A methionine on one of the target's helices, flanked in sequence by an arginine and a phenylalanine, is the landmark of this site. The target is a TonB-dependent outer membrane receptor from Prevotella, possibly just one domain of it, and the binder is a 70-residue minibinder with three helices. All the structures here are computed models, so every effect on binding is a prediction and not a measurement.

Target sequence: MMADLVRLLREGGYSCVLQKDGEVRTFHRRGVIDLYTLLVEDPGYMRNALLADKVIGKGAAAVVATAGVKEVYAEVISLPAVNLLRQAGVSVSWGERVSAIRNRAGDGWCPLETACREASTAEEAMPVVDGFVKRMFPDLAIKVNV

Starting binder: QNVREFTEEEYRIAREAFEELDKLPDDDDYEAALDFIREELKKKVKEAGLGTEFSEEDARYFADAYFAFR

The predicted pose of the binder on its target:
Amino acid sequence: MMADLVRLLREGGYSCVLQKDGEVRTFHRRGVIDLYTLLVEDPGYMRNALLADKVIGKGAAAVVATAGVKEVYAEVISLPAVNLLRQAGVSVSWGERVSAIRNRAGDGWCPLETACREASTAEEAMPVVDGFVKRMFPDLAIKVNV
Amino acid sequence: QNVREFTEEEYRIAREAFEELDKLPDDDDYEAALDFIREELKKKVKEAGLGTEFSEEDARYFADAYFAFR
Repeated sequence: MMADLVRLLREGGYSCVLQKDGEVRTFHRRGVIDLYTLLVEDPGYMRNALLADKVIGKGAAAVVATAGVKEVYAEVISLPAVNLLRQAGVSVSWGERVSAIRNRAGDGWCPLETACREASTAEEAMPVVDGFVKRMFPDLAIKVNV
Repeated sequence: QNVREFTEEEYRIAREAFEELDKLPDDDDYEAALDFIREELKKKVKEAGLGTEFSEEDARYFADAYFAFR
């Protein structure tokens, strides 16, 4: 149940907790890398999964929606991410909703949030995410173009 | 609001800086990572013979990008 995953997220100090078919996986990295990697390496794995995550912006939401995740809880989520998840039929709940995911200094938007600004759907946002990864983290993008 | 356009060579230098940051012991200290990226970008620009340097805003952008995926 989602409540159990949220508890694990908080008490375990994880960035992300995923439940698929009753099996729970945990992740420590703060960025979107683990979800992106799962989608690229095994596109069907997260279908109908439950996901509890610390921070979800529009780019992460696009990955989640494309992966077919059933339900998401985020401790912090941006309004654009909520809109994208709901449009894709993903159930979403949160601790705090913000107008945009900020960069670490707090004086602007997170770069991925900015890069996805003009995309209205997961289908539009996903190529933007892929392009961002290709330019900055090409090892993660190696399967996107093959 | 808009991120300035970076050349392909500038993106390559940023990726190389990320690779060097990945070699360091794991930490989630943003300020330490920013300091490292700032200095590594300067170093690699000089090694590549580019005529200009990354600004402070550029260094913060790449540090933020690194943490968006790490």

That methionine is the target's Met136. The binder's first helix lies against it and its neighbors, Arg135 and Phe137. The third helix runs past the target's Pro111 and Phe132 to make backbone hydrogen bonds with Val32 and Ile33, while the second meets the target's Arg104. Each round alters the running best, and the replaced residues are always the binder's.

The first round puts methionine in place of Tyr30, glycine in place of Thr52 and valine in place of Ala65, and the binder is predicted to hold on about as tightly as before. On the second helix, methionine keeps the tyrosine's contact with the target's Arg104. On the third, valine meets the same Pro111, Phe132 and Met136 as alanine, and loop position 52 stays clear of the target. The tie could hide offsetting effects, and the starting design remains the running best.

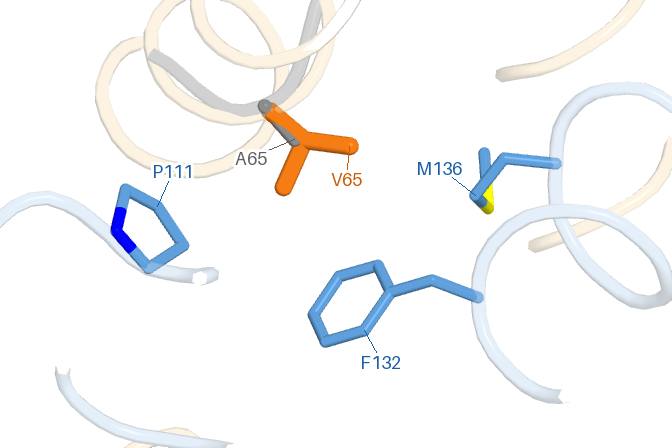
Valine in place of Ala65 beside Pro111, Phe132 and Met136, with the old side chain in gray, the new one in orange and the target's residues in blue. Only one of the repeated predictions is pictured each time, with dashes for its possible hydrogen bonds; some don't hold up in repeat predictions, and the text doesn't count them.

Tyrosine in place of Phe18, together with phenylalanine in place of Tyr30, seems to help predicted binding. The ring at 18, on the first helix, still rests against the target's Met136 and Phe137, and the ring at 30 against Arg104. One gains a hydroxyl and the other loses one, but the contacts do not show which matters. Both replacements are carried forward.

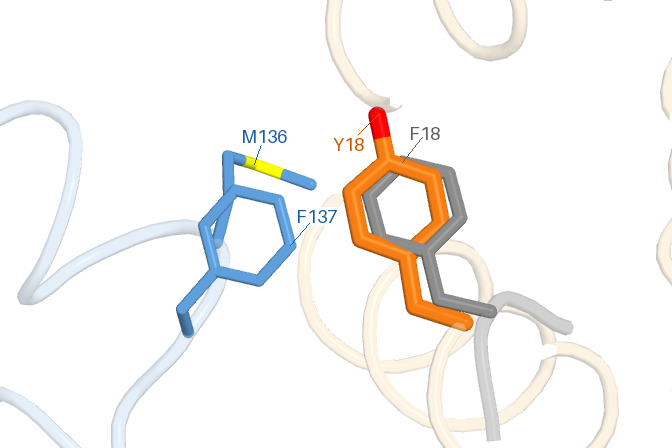
Tyrosine in place of Phe18, with the target's Met136 and Phe137.

With leucine in place of Phe30 and asparagine in place of Ala65, predicted binding worsens sharply, and the model cannot place the binder reliably. Asparagine would bring a polar amide against the target's nonpolar Pro111 and Phe132, while leucine removes a flat ring from Arg104. Either could be responsible, and neither is kept.

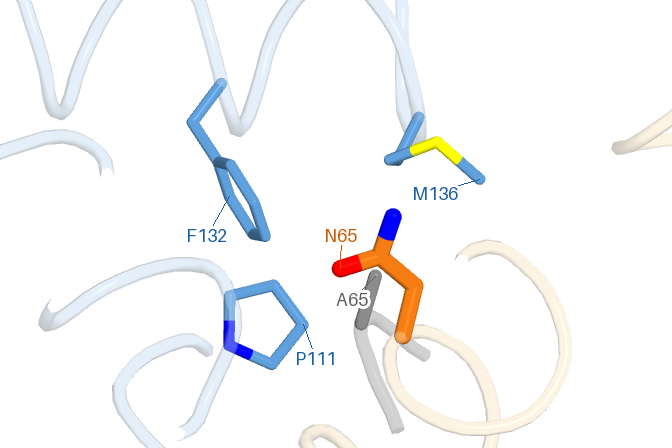
Asparagine in place of Ala65, near the target's Pro111, Phe132 and Met136.

Given arginine in place of Tyr11, the complex is expected to form far less readily. This first-helix tyrosine lies against the target's Arg135 and Met136. The variant has no trustworthy pose to inspect, but trading an aromatic ring for a positive charge beside another arginine is a plausible cause.

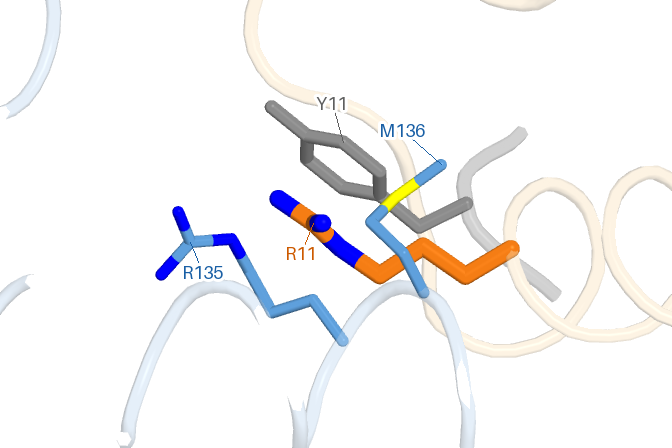
Arginine in place of Tyr11, by the target's Arg135 and Met136.

Against the running best, tyrosine in place of Phe62 likely loses on binding by a wide margin. The phenylalanine reaches from the third helix to the target's Met136, and one added hydroxyl is enough to leave the docking uncertain. Presumably there is no room, or no hydrogen-bonding partner, at the ring's tip.

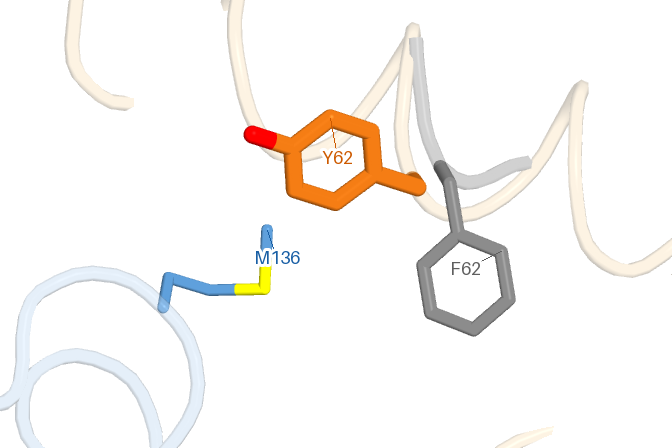
Tyrosine in place of Phe62, next to the target's Met136.

After tryptophan in place of both Asp28 and Phe62, and glutamine in place of Arg70, the binder is predicted to hold on much more loosely. No dependable pose emerges. Loop residue Asp28 had formed a salt bridge with the target's Arg30, and the terminal Arg70 had leaned on Ile33 and Phe137, despite the like charge of Arg29 nearby. A second failure with a larger ring at 62 fits a tight space there, though the blame cannot be separated.

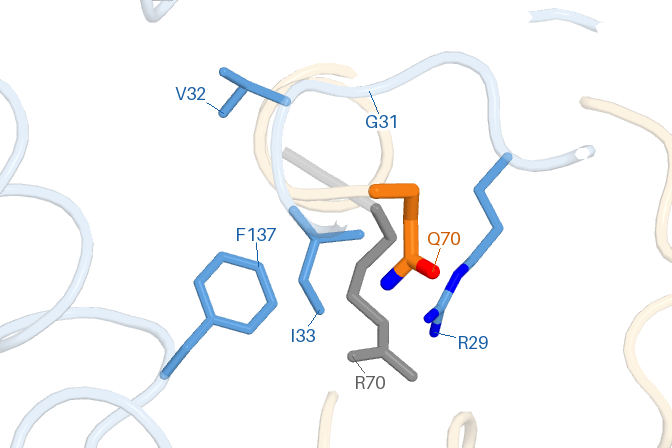
Glutamine in place of Arg70, overlaid on the earlier design's pose, with the target's Arg29, Ile33 and Phe137.

Tyrosine in place of Arg15, with tryptophan in place of Tyr18, seems to hurt predicted binding badly. From the first helix, Arg15 had hydrogen-bonded to the backbone of the target's Arg135 and lain along Met136 and Pro138. Two bulkier rings may crowd this stretch, but the placement is too uncertain to say.

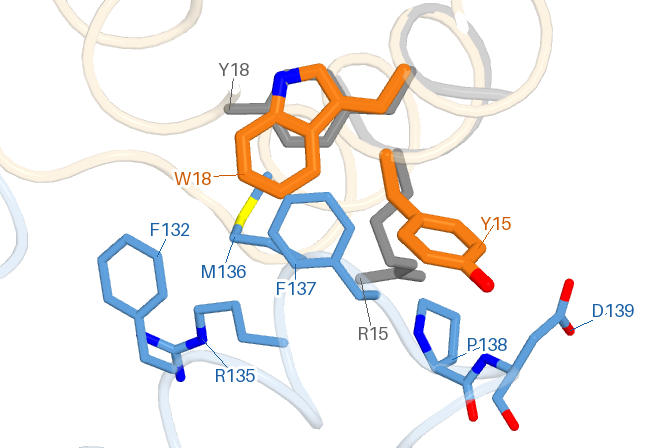
Tyrosine in place of Arg15 and tryptophan in place of Tyr18, overlaid on the earlier design's pose, along the target's Arg135 to Asp139.

With alanine in place of Arg15 and tryptophan in place of Phe67, predicted binding holds. Alanine gives up the hydrogen bond and retains only the target's Pro138. On the third helix, tryptophan settles against Arg30 and Arg104, which phenylalanine merely grazed, and the binder's Asp26 and Arg70 pick up polar contacts with the target's Arg30. Gains there may offset the loss at 15. The running best is unchanged.

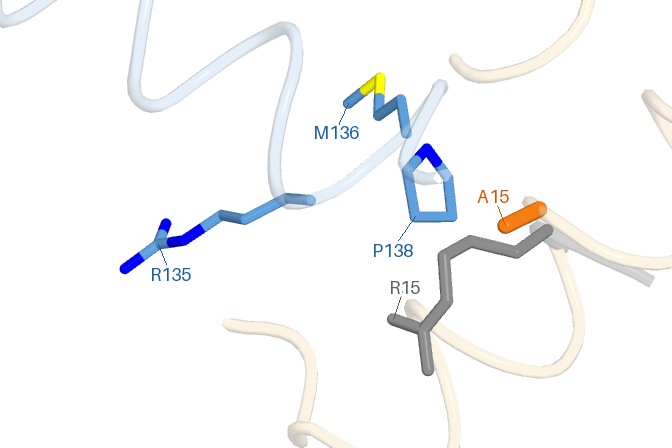
Alanine in place of Arg15, with the target's Arg135, Met136 and Pro138.

With glutamine in place of Asp26, serine in place of Asp64 and isoleucine in place of Arg70, the complex is expected to form far less readily, and its geometry is unresolved. Loop residue Asp26 only brushed the target's Arg29, but Asp64, on the third helix, touched Asn103 and Pro111 and hydrogen-bonded to the backbone of Arg104. Removing two carboxylates near an arginine-rich surface may be costly, as may changing how position 70 meets Ile33 and Phe137.

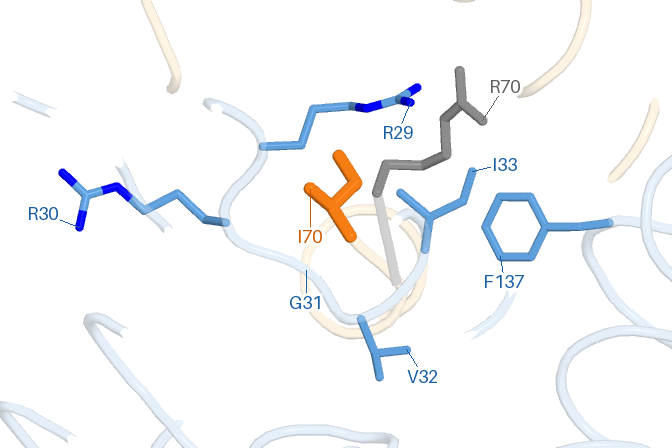
Isoleucine in place of Arg70, overlaid on the earlier design's pose, near the target's Arg29, Ile33 and Phe137.

The combination of isoleucine in place of Ala68, tyrosine in place of Phe69 and glutamine in place of Arg70 likely loses heavily on binding. Positions 68 and 69, at the end of the third helix, make the backbone hydrogen bonds to the target's Val32 and Ile33, and Phe69 sits among nonpolar side chains including Val133 and Phe137. The model finds no convincing arrangement, perhaps because added bulk holds the backbones apart or the hydroxyl is poorly accommodated.

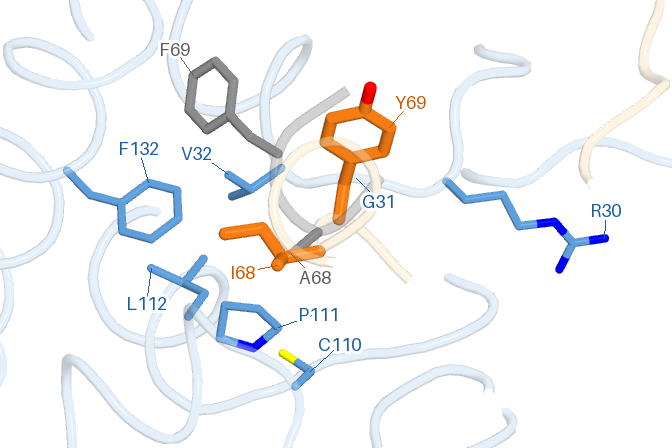
Isoleucine in place of Ala68 and tyrosine in place of Phe69, overlaid on the earlier design's pose, with the target's Val32, Pro111, Leu112 and Phe132.

After arginine in place of Gln1 and glutamate in place of Phe30, the binder is predicted to hold on far more loosely. The N-terminal residue trades a hydrogen bond with the target's Arg117 for contact with Trp109. Glutamate makes salt bridges to Arg30 and Arg104, but the binder's Asp28 loses its own bridge and Asp64 its hydrogen bond. New charge pairs evidently do not guarantee a better interface.

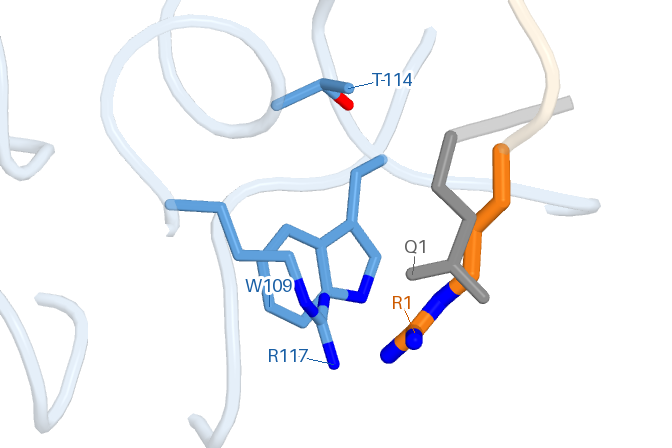
Arginine in place of Gln1, with the target's Trp109, Thr114 and Arg117.

Tyrosine in place of Asp64, paired with isoleucine in place of Phe69, seems to hurt predicted binding severely. Tyrosine spreads over the target's Asn103, Arg104, Ala105 and Pro111 but forfeits the aspartate's hydrogen bond. Isoleucine stays with Ile33 and Phe137 and meets Phe132, while losing several other neighbors and the backbone bond to Val32. This round alone cannot apportion the cost.

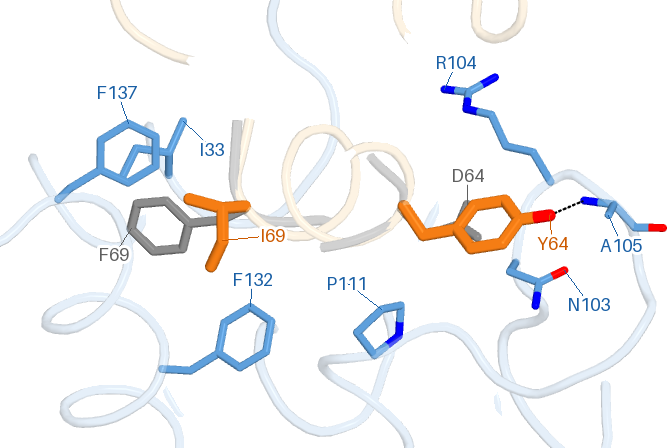
Tyrosine in place of Asp64 and isoleucine in place of Phe69, with the target's Ile33, Arg104, Pro111, Phe132 and Phe137.

With valine in place of Ala65 as the only replacement, predicted binding improves. Valine meets the same target residues, Pro111 and Phe132, probably filling the space more fully, and the binder's Phe69 now reaches Leu112 and Phe132, although Asp64 loses its hydrogen bond. The earlier tie with valine involved two other replacements and a different background. Val65 joins the running best.

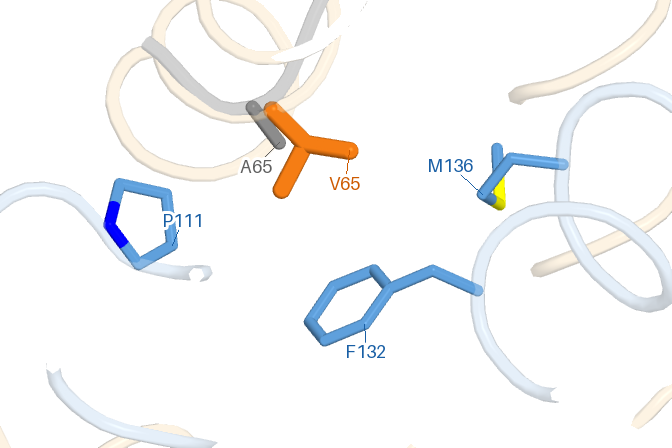
Valine in place of Ala65, against the target's Pro111, Phe132 and Met136.

Given tryptophan in place of both Tyr11 and Arg15, and isoleucine in place of Tyr18, the complex is expected to form much less readily. The original trio covered the target from Arg135 to Pro138, with Tyr11 and Arg15 both hydrogen-bonding to Arg135. Reshaping this whole face of the first helix leaves no credible pose and no single culprit.

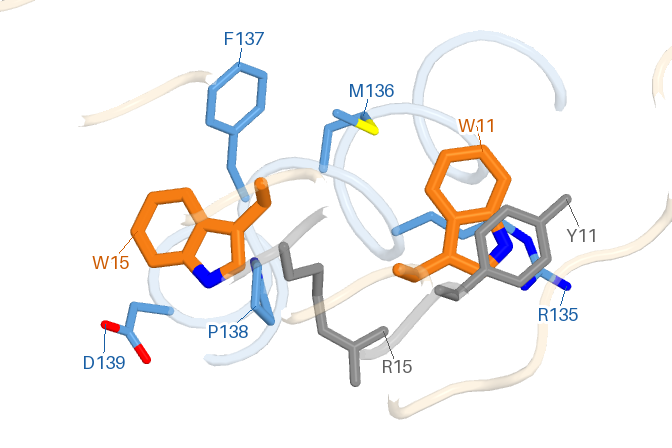
Tryptophan in place of Tyr11 and of Arg15, along the target's Arg135 to Asp139.

Against the running best, proline in place of Asn2, aspartate in place of Glu31 and isoleucine in place of Phe69 likely win on binding. Proline, near the N-terminus, stays off the target, and the second-helix aspartate just brushes Arg104. Isoleucine nestles among Ile33, Phe132, Val133, Met136 and Phe137, with backbone bonds to both Val32 and Ile33, and the binder's Asp64 regains its hydrogen bond. All three are kept, though none can take sole credit. In hindsight, tyrosine at 64 looks the likelier problem in the earlier pairing with Ile69, although Val65 was absent then.

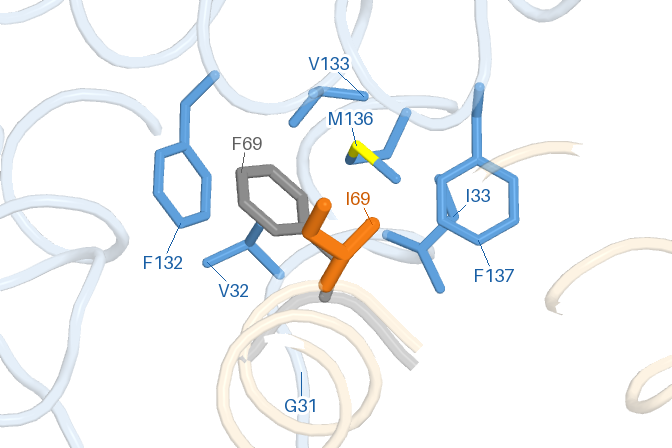
Isoleucine in place of Phe69, among the target's Val32, Ile33, Phe132, Val133, Met136 and Phe137.

After threonine in place of Phe67, the binder is predicted to hold on more loosely. The ring had rested against the target's Arg30, which the short threonine hardly reaches, and the binder's Asp28 loses its salt bridge to that arginine. New contacts from the second helix apparently do not compensate.

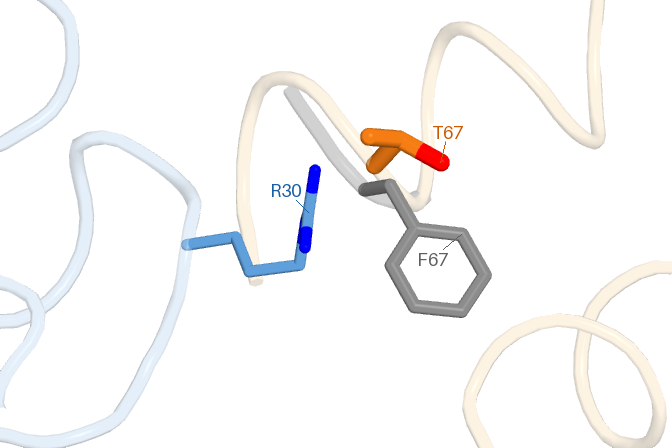
Threonine in place of Phe67, beside the target's Arg30.

Lysine in place of Glu19, alanine in place of Leu34 and methionine in place of Val45 together seem to hurt predicted binding. None of the original residues touches the target steadily, and the first-helix lysine only skims Asp139. The other two, on the second helix, may disturb the binder's own packing, since its Phe30 slips from Arg104 to Arg30 and Asp28 loses its salt bridge.

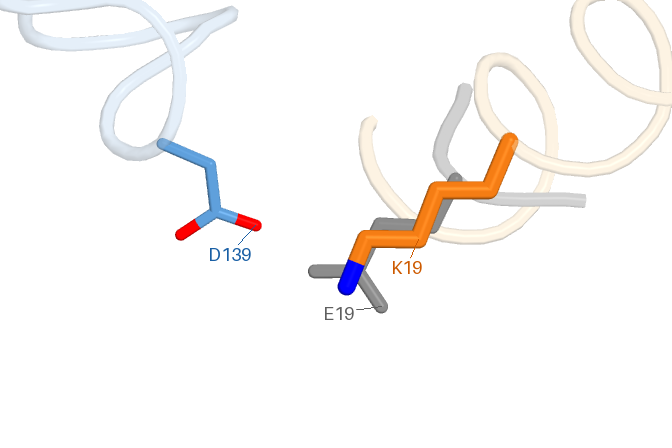
Lysine in place of Glu19, near the target's Asp139.

With methionine in place of both Phe30 and Val45, predicted binding worsens. Met30 touches the target's Arg30 as well as Arg104, Met45 makes no lasting contact, and the Asp28 salt bridge disappears again. A flat ring may suit Arg104 better, but methionine at 30 was part of a tie earlier, and Met45 has now appeared in two losses.

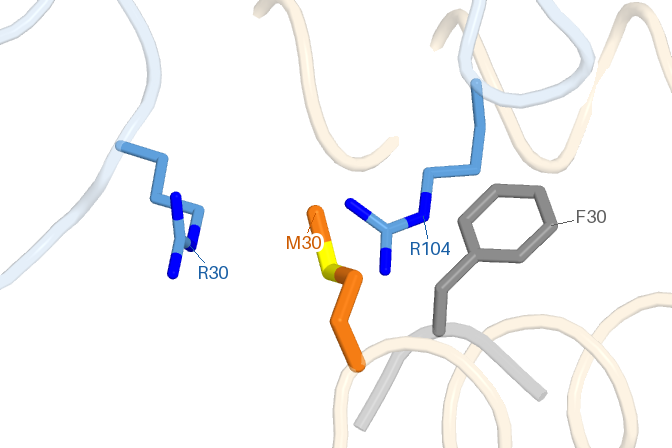
Methionine in place of Phe30, with the target's Arg30 and Arg104.

With phenylalanine in place of both Ala14 and Ala68, and histidine in place of Asp64, the complex is expected to form far less readily. Ala14, on the first helix, lay at the edge of the target's Met136, Ala68 bonded to the Val32 backbone, and Asp64 to that of Arg104. The binder's position becomes uncertain, plausibly because rings cannot fit where these small residues sat.

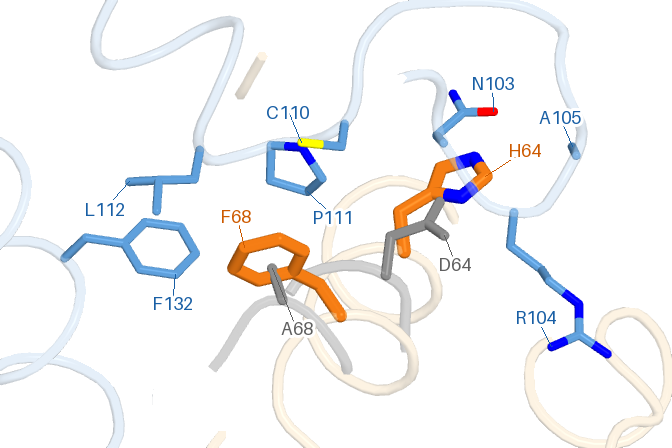
Histidine in place of Asp64 and phenylalanine in place of Ala68, near the target's Asn103, Arg104, Pro111 and Phe132.

The best design overall carries Pro2, Tyr18, Phe30, Asp31, Val65 and Ile69. It is predicted to bind far better than the starting design, with a confidently modeled interface.

Final binder: QPVREFTEEEYRIAREAYEELDKLPDDDDFDAALDFIREELKKKVKEAGLGTEFSEEDARYFADVYFAIR

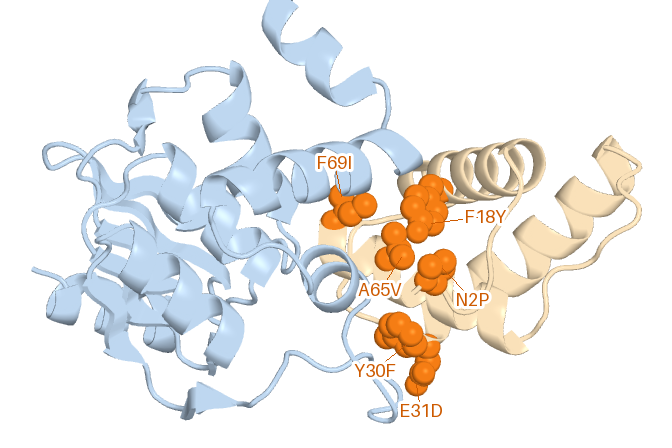
The final complex, with the target in pale blue, the binder in pale orange and the side chains that differ from the start as orange spheres.

The predictions favor close-fitting hydrophobic cover for the target's Met136, Phe132 and Phe137. On the binder, that means tyrosine at 11 and 18, phenylalanine at 62, valine at 65 and isoleucine at 69, with a small alanine at 68 where the backbone pairs with Val32 and Ile33. The evidence is cleanest for 11, 62 and 65, each tested alone. Arg15 adds a hydrogen bond, though a variant without it tied when 67 was tryptophan.

Toward the target's Arg30 and Arg104, the models favor aromatic rings at binder positions 30 and 67, supported by Asp28 and Asp64. They argue against a positive charge at 11, a hydroxyl on the ring at 62 and a short side chain at 67. More tentatively, since these came in combinations, they disfavor extra bulk at 14, 15 and 68, a polar residue at 65, methionine at 45 and any loss of the aspartate at 64.